Substitutions in a minibinder against chicken Thy-1

The target was Thy-1 membrane glycoprotein from Gallus gallus.

Target sequence: QMIRDLSACLLGQSLRVDCRYENKTSNPLTYEFSLTRQQKHIIQSTISVSENVYRNRANVTMHKNLVCLYLHSFTTSDEGVYMCELKATNDYTGNQIKNITVIKDKLEKC

Starting binder sequence: SEEIRQDIRWLRRKLRLIAESLRFIAEEIRKTLRESGGSPEGRRELRNLRRAYREFMRKYRAAYREYMEKVREAA

Structure prediction before any mutation:
Amino acid sequence: QMIRDLSACLLGQSLRVDCRYENKTSNPLTYEFSLTRQQKHIIQSTISVSENVYRNRANVTMHKNLVCLYLHSFTTSDEGVYMCELKATNDYTGNQIKNITVIKDKLEKC
Amino acid sequence: SEEIRQDIRWLRRKLRLIAESLRFIAEEIRKTLRESGGSPEGRRELRNLRRAYREFMRKYRAAYREYMEKVREAA
Repeated sequence: QMIRDLSACLLGQSLRVDCRYENKTSNPLTYEFSLTRQQKHIIQSTISVSENVYRNRANVTMHKNLVCLYLHSFTTSDEGVYMCELKATNDYTGNQIKNITVIKDKLEKC
Repeated sequence: SEEIRQDIRWLRRKLRLIAESLRFIAEEIRKTLRESGGSPEGRRELRNLRRAYREFMRKYRAAYREYMEKVREAA
């Protein structure tokens, strides 16, 4: 897997983070979205348990070559460095990780 | 069996999370209609919100079918 782009936009009051990647391998894909401010916080992951503060307002959709995080009720308290990590099952050589800095006033509408 | 019960618990949690996203998006749709439904920007936002709603609805339906299948398997 290769992450080609990580971008963010506002959809109403929700933050949407688009993690675009190459290759739809036959192996199942795992993902992890996290937010780092002073420390890492798991938002939504197929591997790790998300934090309570995100539990019911975060969800992910998967599409061809795209994994989208939706974080509802986005506020300035949610600003920080967002990270997308992807890996195919049994492909341990080269975690595919990208991040972006998200600031509410700089976000464009989707 | 224990595996099937675990699958059922996981699917119930998944359904709940999807329902929360549907709730948030539906509220945004209502708000957008109230505040800017007549503007070109509002109509574009509505199209994007409705697209997201449909995506989560498809995800909900798929998870619900899987849930019902596992429930029948446990019976």

Nothing was measured in an assay; all structures and effects on binding are a model's predictions.

The first design put K59F into the binder's second helix, and predicted binding was reduced. Lys59 had hydrogen-bonded to Asn59 and the backbone of Val60, both on a target strand. A phenyl ring cannot donate such bonds, which may be why the variant could not be placed reliably on the target. The starting sequence remained the current lead.

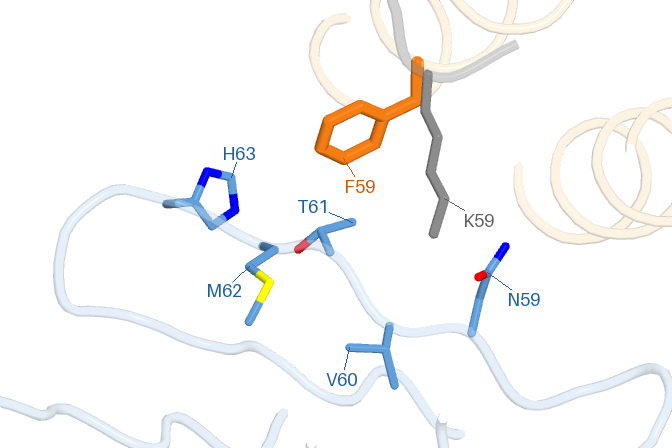
K59F beside target Asn59, Val60 and Thr61, with the old side chain in gray, the new one in orange and target residues in blue. Dashes in these pictures mark polar contacts in a single prediction; the discussion ignores those that don't recur across predictions.

F24V, in the first helix, gave a poorer predicted binder. Phe24 had rested against Arg57 in a target loop and His72 on a strand, and with valine the binding position became uncertain. A small branched side chain probably cannot cover both residues as the ring did.

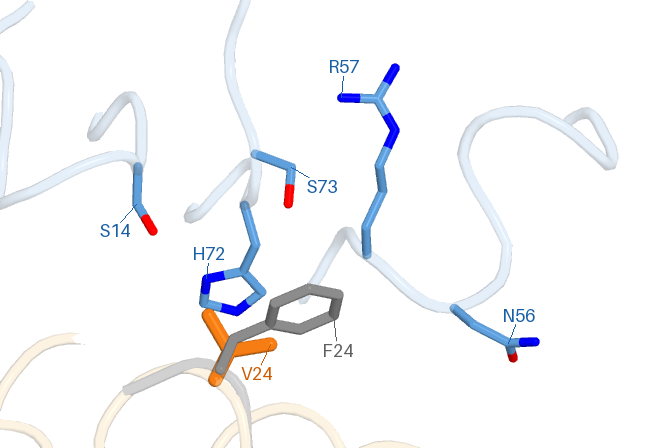
F24V overlaid on the earlier pose, near target Asn56, Arg57 and His72.

With F24L at the same position, computed binding went down as well, again without a dependable pose. Leucine is larger than valine and still hydrophobic, so the pair of results suggested that target Arg57 and His72 favor a flat aromatic face over aliphatic bulk. Phe24 was kept.

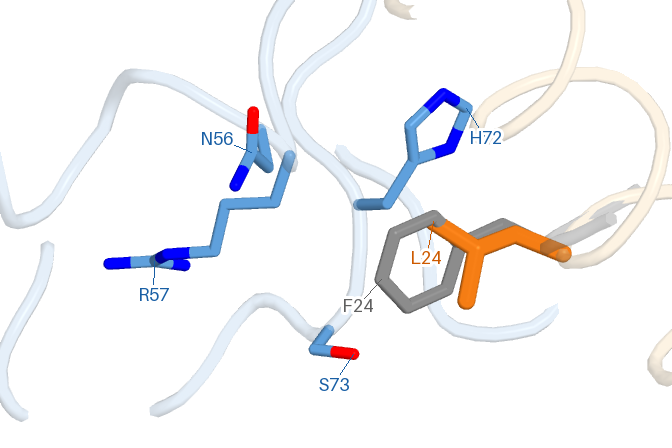
F24L overlaid on the earlier pose, near target Arg57, His72 and Ser73.

L49F, in the second helix, was predicted to impair binding. Leu49 had made a hydrophobic contact with Leu11 on a target strand, whereas the variant had no well-defined placement. Phenylalanine is also nonpolar, but its wider, rigid ring may not have fitted the space.

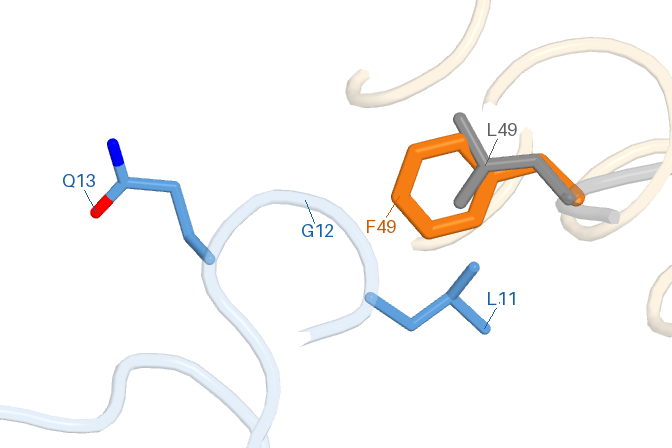
L49F overlaid on the earlier pose, beside target Leu11, Gly12 and Gln13.

Predicted binding was improved by I25L in the first helix. Isoleucine and leucine both lay against target His72, so the contacts did not explain the gain. Leucine branches farther from the backbone and generally suits a helix better, which may have helped. This design became the current lead.

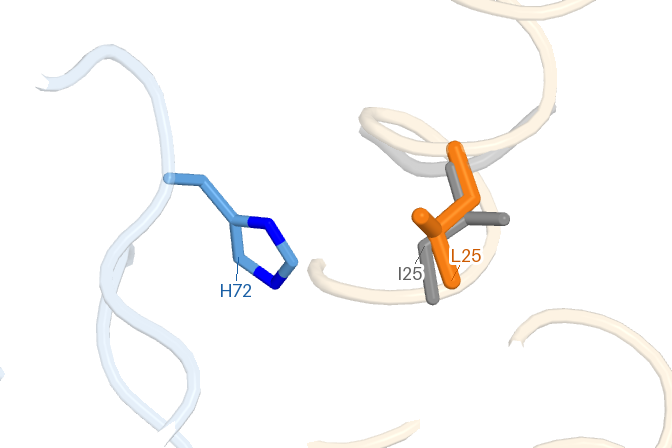
I25L next to target His72.

F56Q, in the second helix, sent computed binding sharply down. Binder Phe56 had lain across the target's strand residues Asn59, Thr61 and Tyr70. Glutamine is polar and flexible, and the loss of a broad nonpolar face plausibly accounted for the lack of a trustworthy pose.

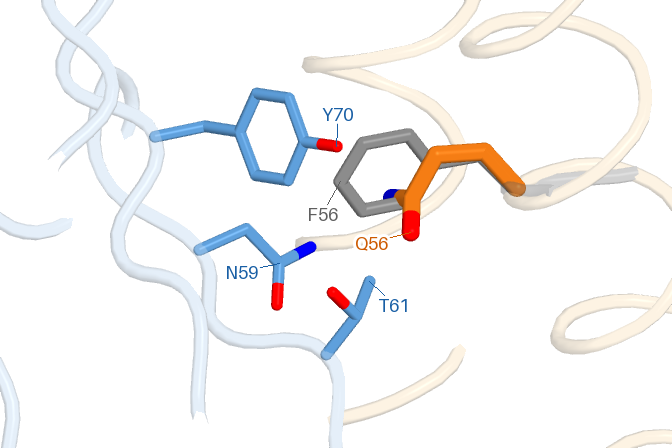
F56Q overlaid on the earlier pose, with target Asn59, Thr61 and Tyr70.

R13K, in the first helix, made a much poorer predicted binder. Binder Arg13 had sat close to Arg55 in a helical part of the target, a pairing of like charges. Lysine kept the positive charge, yet no convincing complex emerged. The contacts offered no explanation for so large an effect.

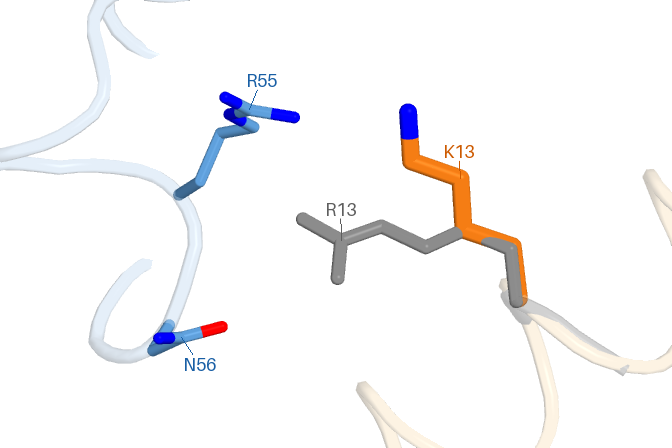
R13K overlaid on the earlier pose, near target Arg55 and Asn56.

The first-helix substitution E28K greatly reduced predicted binding. Glu28 had nestled against the target loop at Gly12 and Gln13 and hydrogen-bonded to the Gln13 backbone. Lysine reverses the charge and cannot accept a hydrogen bond as a carboxylate does, a likely reason that its pose was left in doubt.

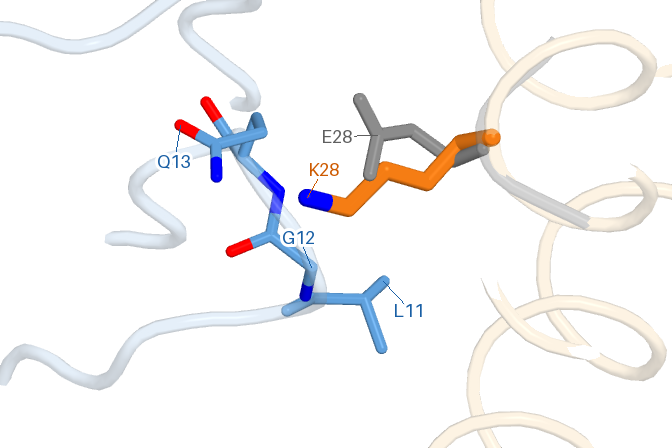
E28K overlaid on the earlier pose, beside target Leu11, Gly12 and Gln13.

With E28D, computed binding went up by a wide margin. Aspartate touched target Gly12 and Gln13 and bonded to the Gln13 backbone just as glutamate had, so no new contact accounted for the difference. Being a methylene shorter, it may have held the carboxylate at a better distance with less freedom to move. The current lead now carried I25L/E28D.

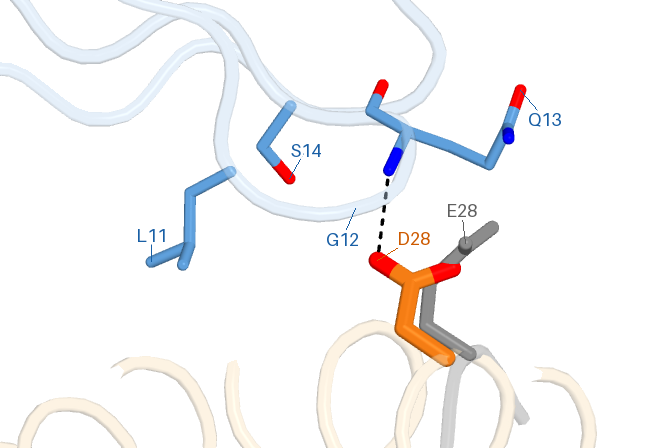
E28D beside target Gly12, Gln13 and Ser14.

F56Y, in the second helix, was predicted to impair binding severely. The ring that had covered target Asn59, Thr61 and Tyr70 was retained, but the variant found no reliable position. The added hydroxyl may have been crowded, or buried without a partner. Taken with the glutamine result, this pointed to a need for a wholly nonpolar side chain.

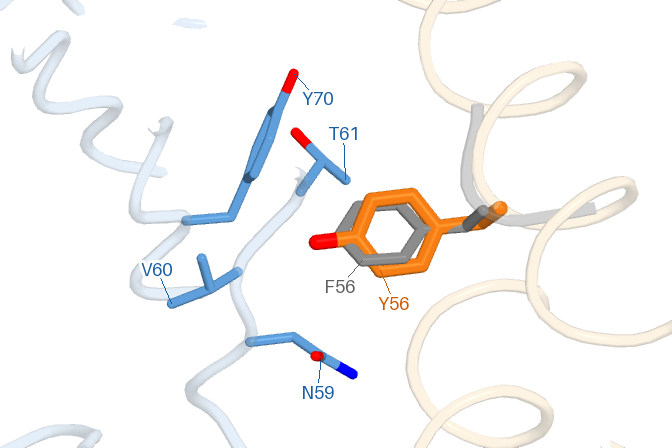
F56Y overlaid on the earlier pose, with target Asn59, Thr61 and Tyr70.

Predicted binding fell steeply with L49R in the second helix. A long, charged side chain replaced the leucine that had met target Leu11, and the complex became uncertain. Since phenylalanine had also scored poorly, this spot seemed to suit a hydrophobic residue of moderate size.

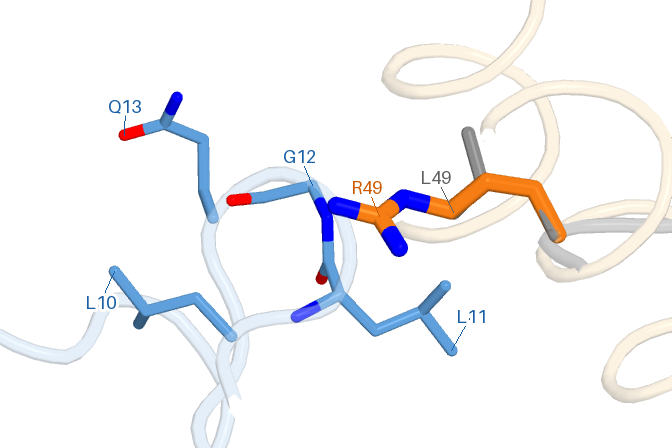
L49R overlaid on the earlier pose, near target Leu10, Leu11 and Gly12.

The design with E45I, also in the second helix, was a far poorer predicted binder. Glu45 had linked separate target loops, through a hydrogen bond to the Gly12 backbone and a salt bridge with Lys109. Isoleucine can form neither, which probably explains why no clear binding mode was found.

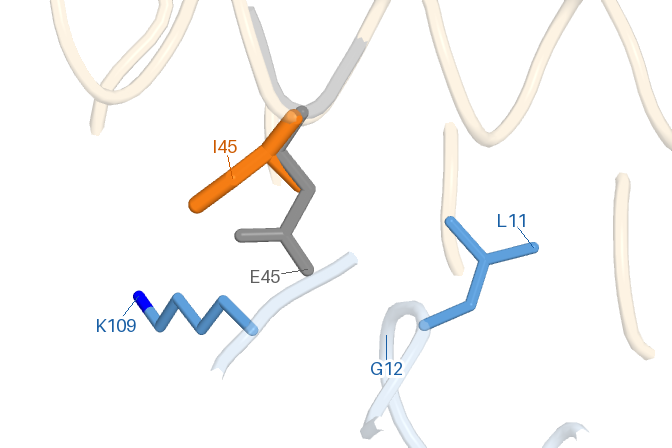
E45I overlaid on the earlier pose, with target Leu11, Gly12 and Lys109.

D28Y, in the first helix, lowered computed binding substantially and left the placement unresolved. Asp28 had fitted against target Gly12 and Gln13 while bonding to the backbone. Tyrosine has a hydrogen-bonding hydroxyl, but at the far end of a bulky ring, probably too distant to do the same job.

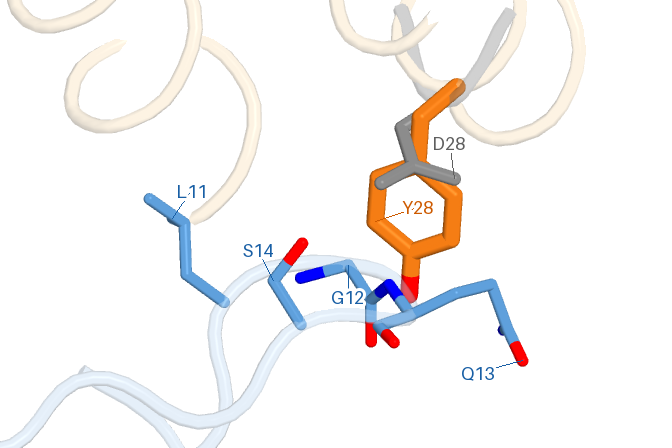
D28Y overlaid on the earlier pose, beside target Gly12, Gln13 and Ser14.

E55R, in the second helix, was predicted to weaken binding greatly. In the current lead, binder Glu55 lay against Thr61 and His63 and hydrogen-bonded to Tyr70, all on target strands. The arginine variant had no credible pose. Its greater length, its opposite charge or the loss of a hydrogen-bond acceptor could each have contributed.

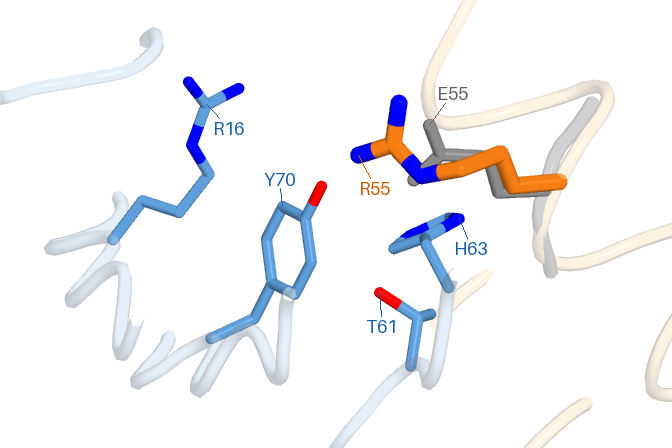
E55R overlaid on the earlier pose, with target Arg16, Thr61, His63 and Tyr70.

Computed binding went far down with D28I in the first helix. Isoleucine is fairly compact but has no polar group to take over the bond from Asp28 to the target's Gln13 backbone, and it could not be positioned with confidence. Compactness alone did not appear to satisfy this loop.

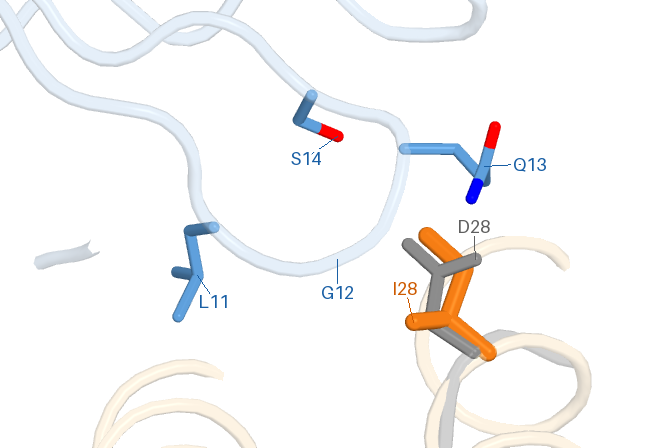
D28I overlaid on the earlier pose, beside target Leu11, Gly12 and Gln13.

L17Q, in the first helix, gave a better predicted binder. Leu17 had hydrogen-bonded to target Asn59 through its own backbone. Glutamine preserved that bond and used its side-chain amide to reach the backbone of target Arg55, while binder Glu20 came into contact with target Asn56. A polar residue seemed to make better use of this polar surface. The substitution was carried forward, making L17Q/I25L/E28D the current lead.

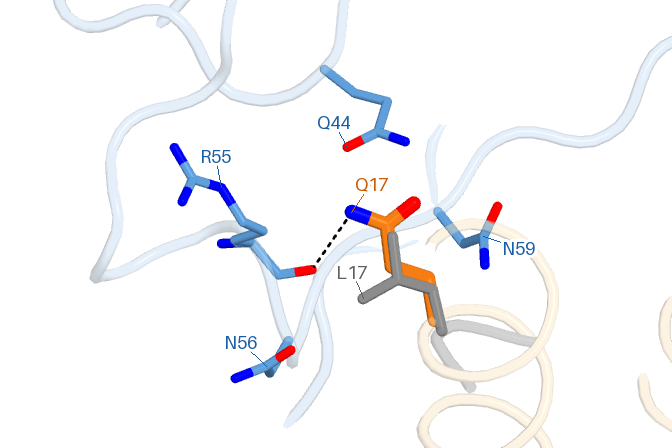
L17Q among target Gln44, Arg55, Asn56 and Asn59.

D28E restored the original first-helix residue, and predicted binding was strongly reduced. Where aspartate had engaged target Gly12 and Gln13, glutamate now made no lasting contact. The binder shifted on the target, and its Glu20 lost touch with target Asn56. Glutamate had reached the loop in earlier designs, so it was able to fit, but the shorter acid appeared to anchor the pose more securely.

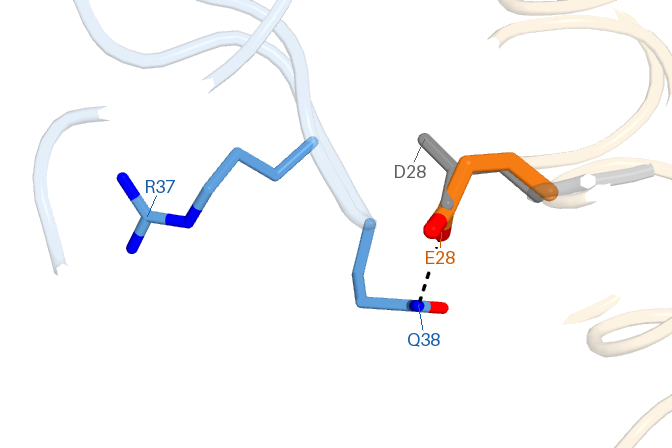
D28E with the previous binder overlaid on the new pose, near target Arg37 and Gln38.

The best design overall was L17Q/I25L/E28D, a far better predicted binder than the starting sequence, with a confidently modelled interface.

Final binder sequence: SEEIRQDIRWLRRKLRQIAESLRFLAEDIRKTLRESGGSPEGRRELRNLRRAYREFMRKYRAAYREYMEKVREAA

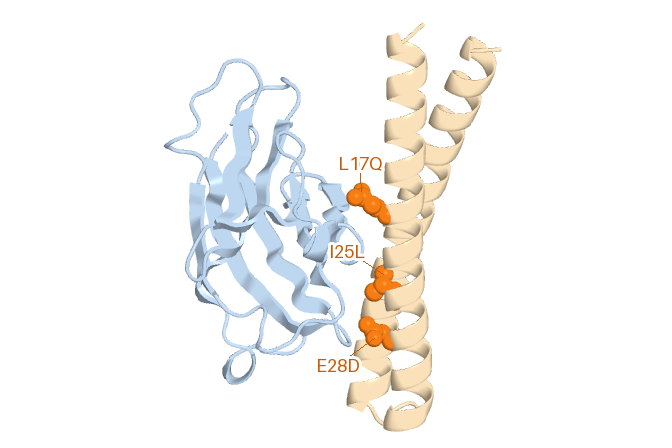
The whole final complex, with the target in pale blue, the binder in pale orange and the side chains changed by L17Q/I25L/E28D as orange spheres.

The predictions favored a binder that laid nonpolar side chains over the target's strands and the edge of an adjoining loop. Binder Phe24 covered target Arg57 and His72, with Leu25 also on His72. Binder Phe56 covered target Asn59, Thr61 and Tyr70, and Leu49 met target Leu11. Shape appeared to matter as much as hydrophobicity: the predictions disfavored smaller aliphatic residues at 24, glutamine or tyrosine at 56, and phenylalanine or arginine at 49.

They also favored polar side chains that reached the target's backbone. These were a short acid at binder position 28 for the Gly12–Gln13 loop, glutamate at 45 for Gly12 and the side chain of Lys109, glutamine at 17 for Arg55, and lysine at 59 for Val60 and the side chain of Asn59. Position 28 gave the largest predicted gain, and longer, basic, aromatic or aliphatic alternatives to aspartate all fared worse. Hydrophobic replacements at 45 and 59 were disfavored too, as were arginine in place of binder Glu55 near target His63 and, for unclear reasons, lysine in place of binder Arg13.

Binder Ser21 hydrogen-bonded to target Asn59 and His72, Arg44 and Asn48 bonded to the backbone of target Cys110, Ala52 sat on target Tyr70, and Glu20 touched target Asn56. These positions were never varied, so their preferences remained unknown.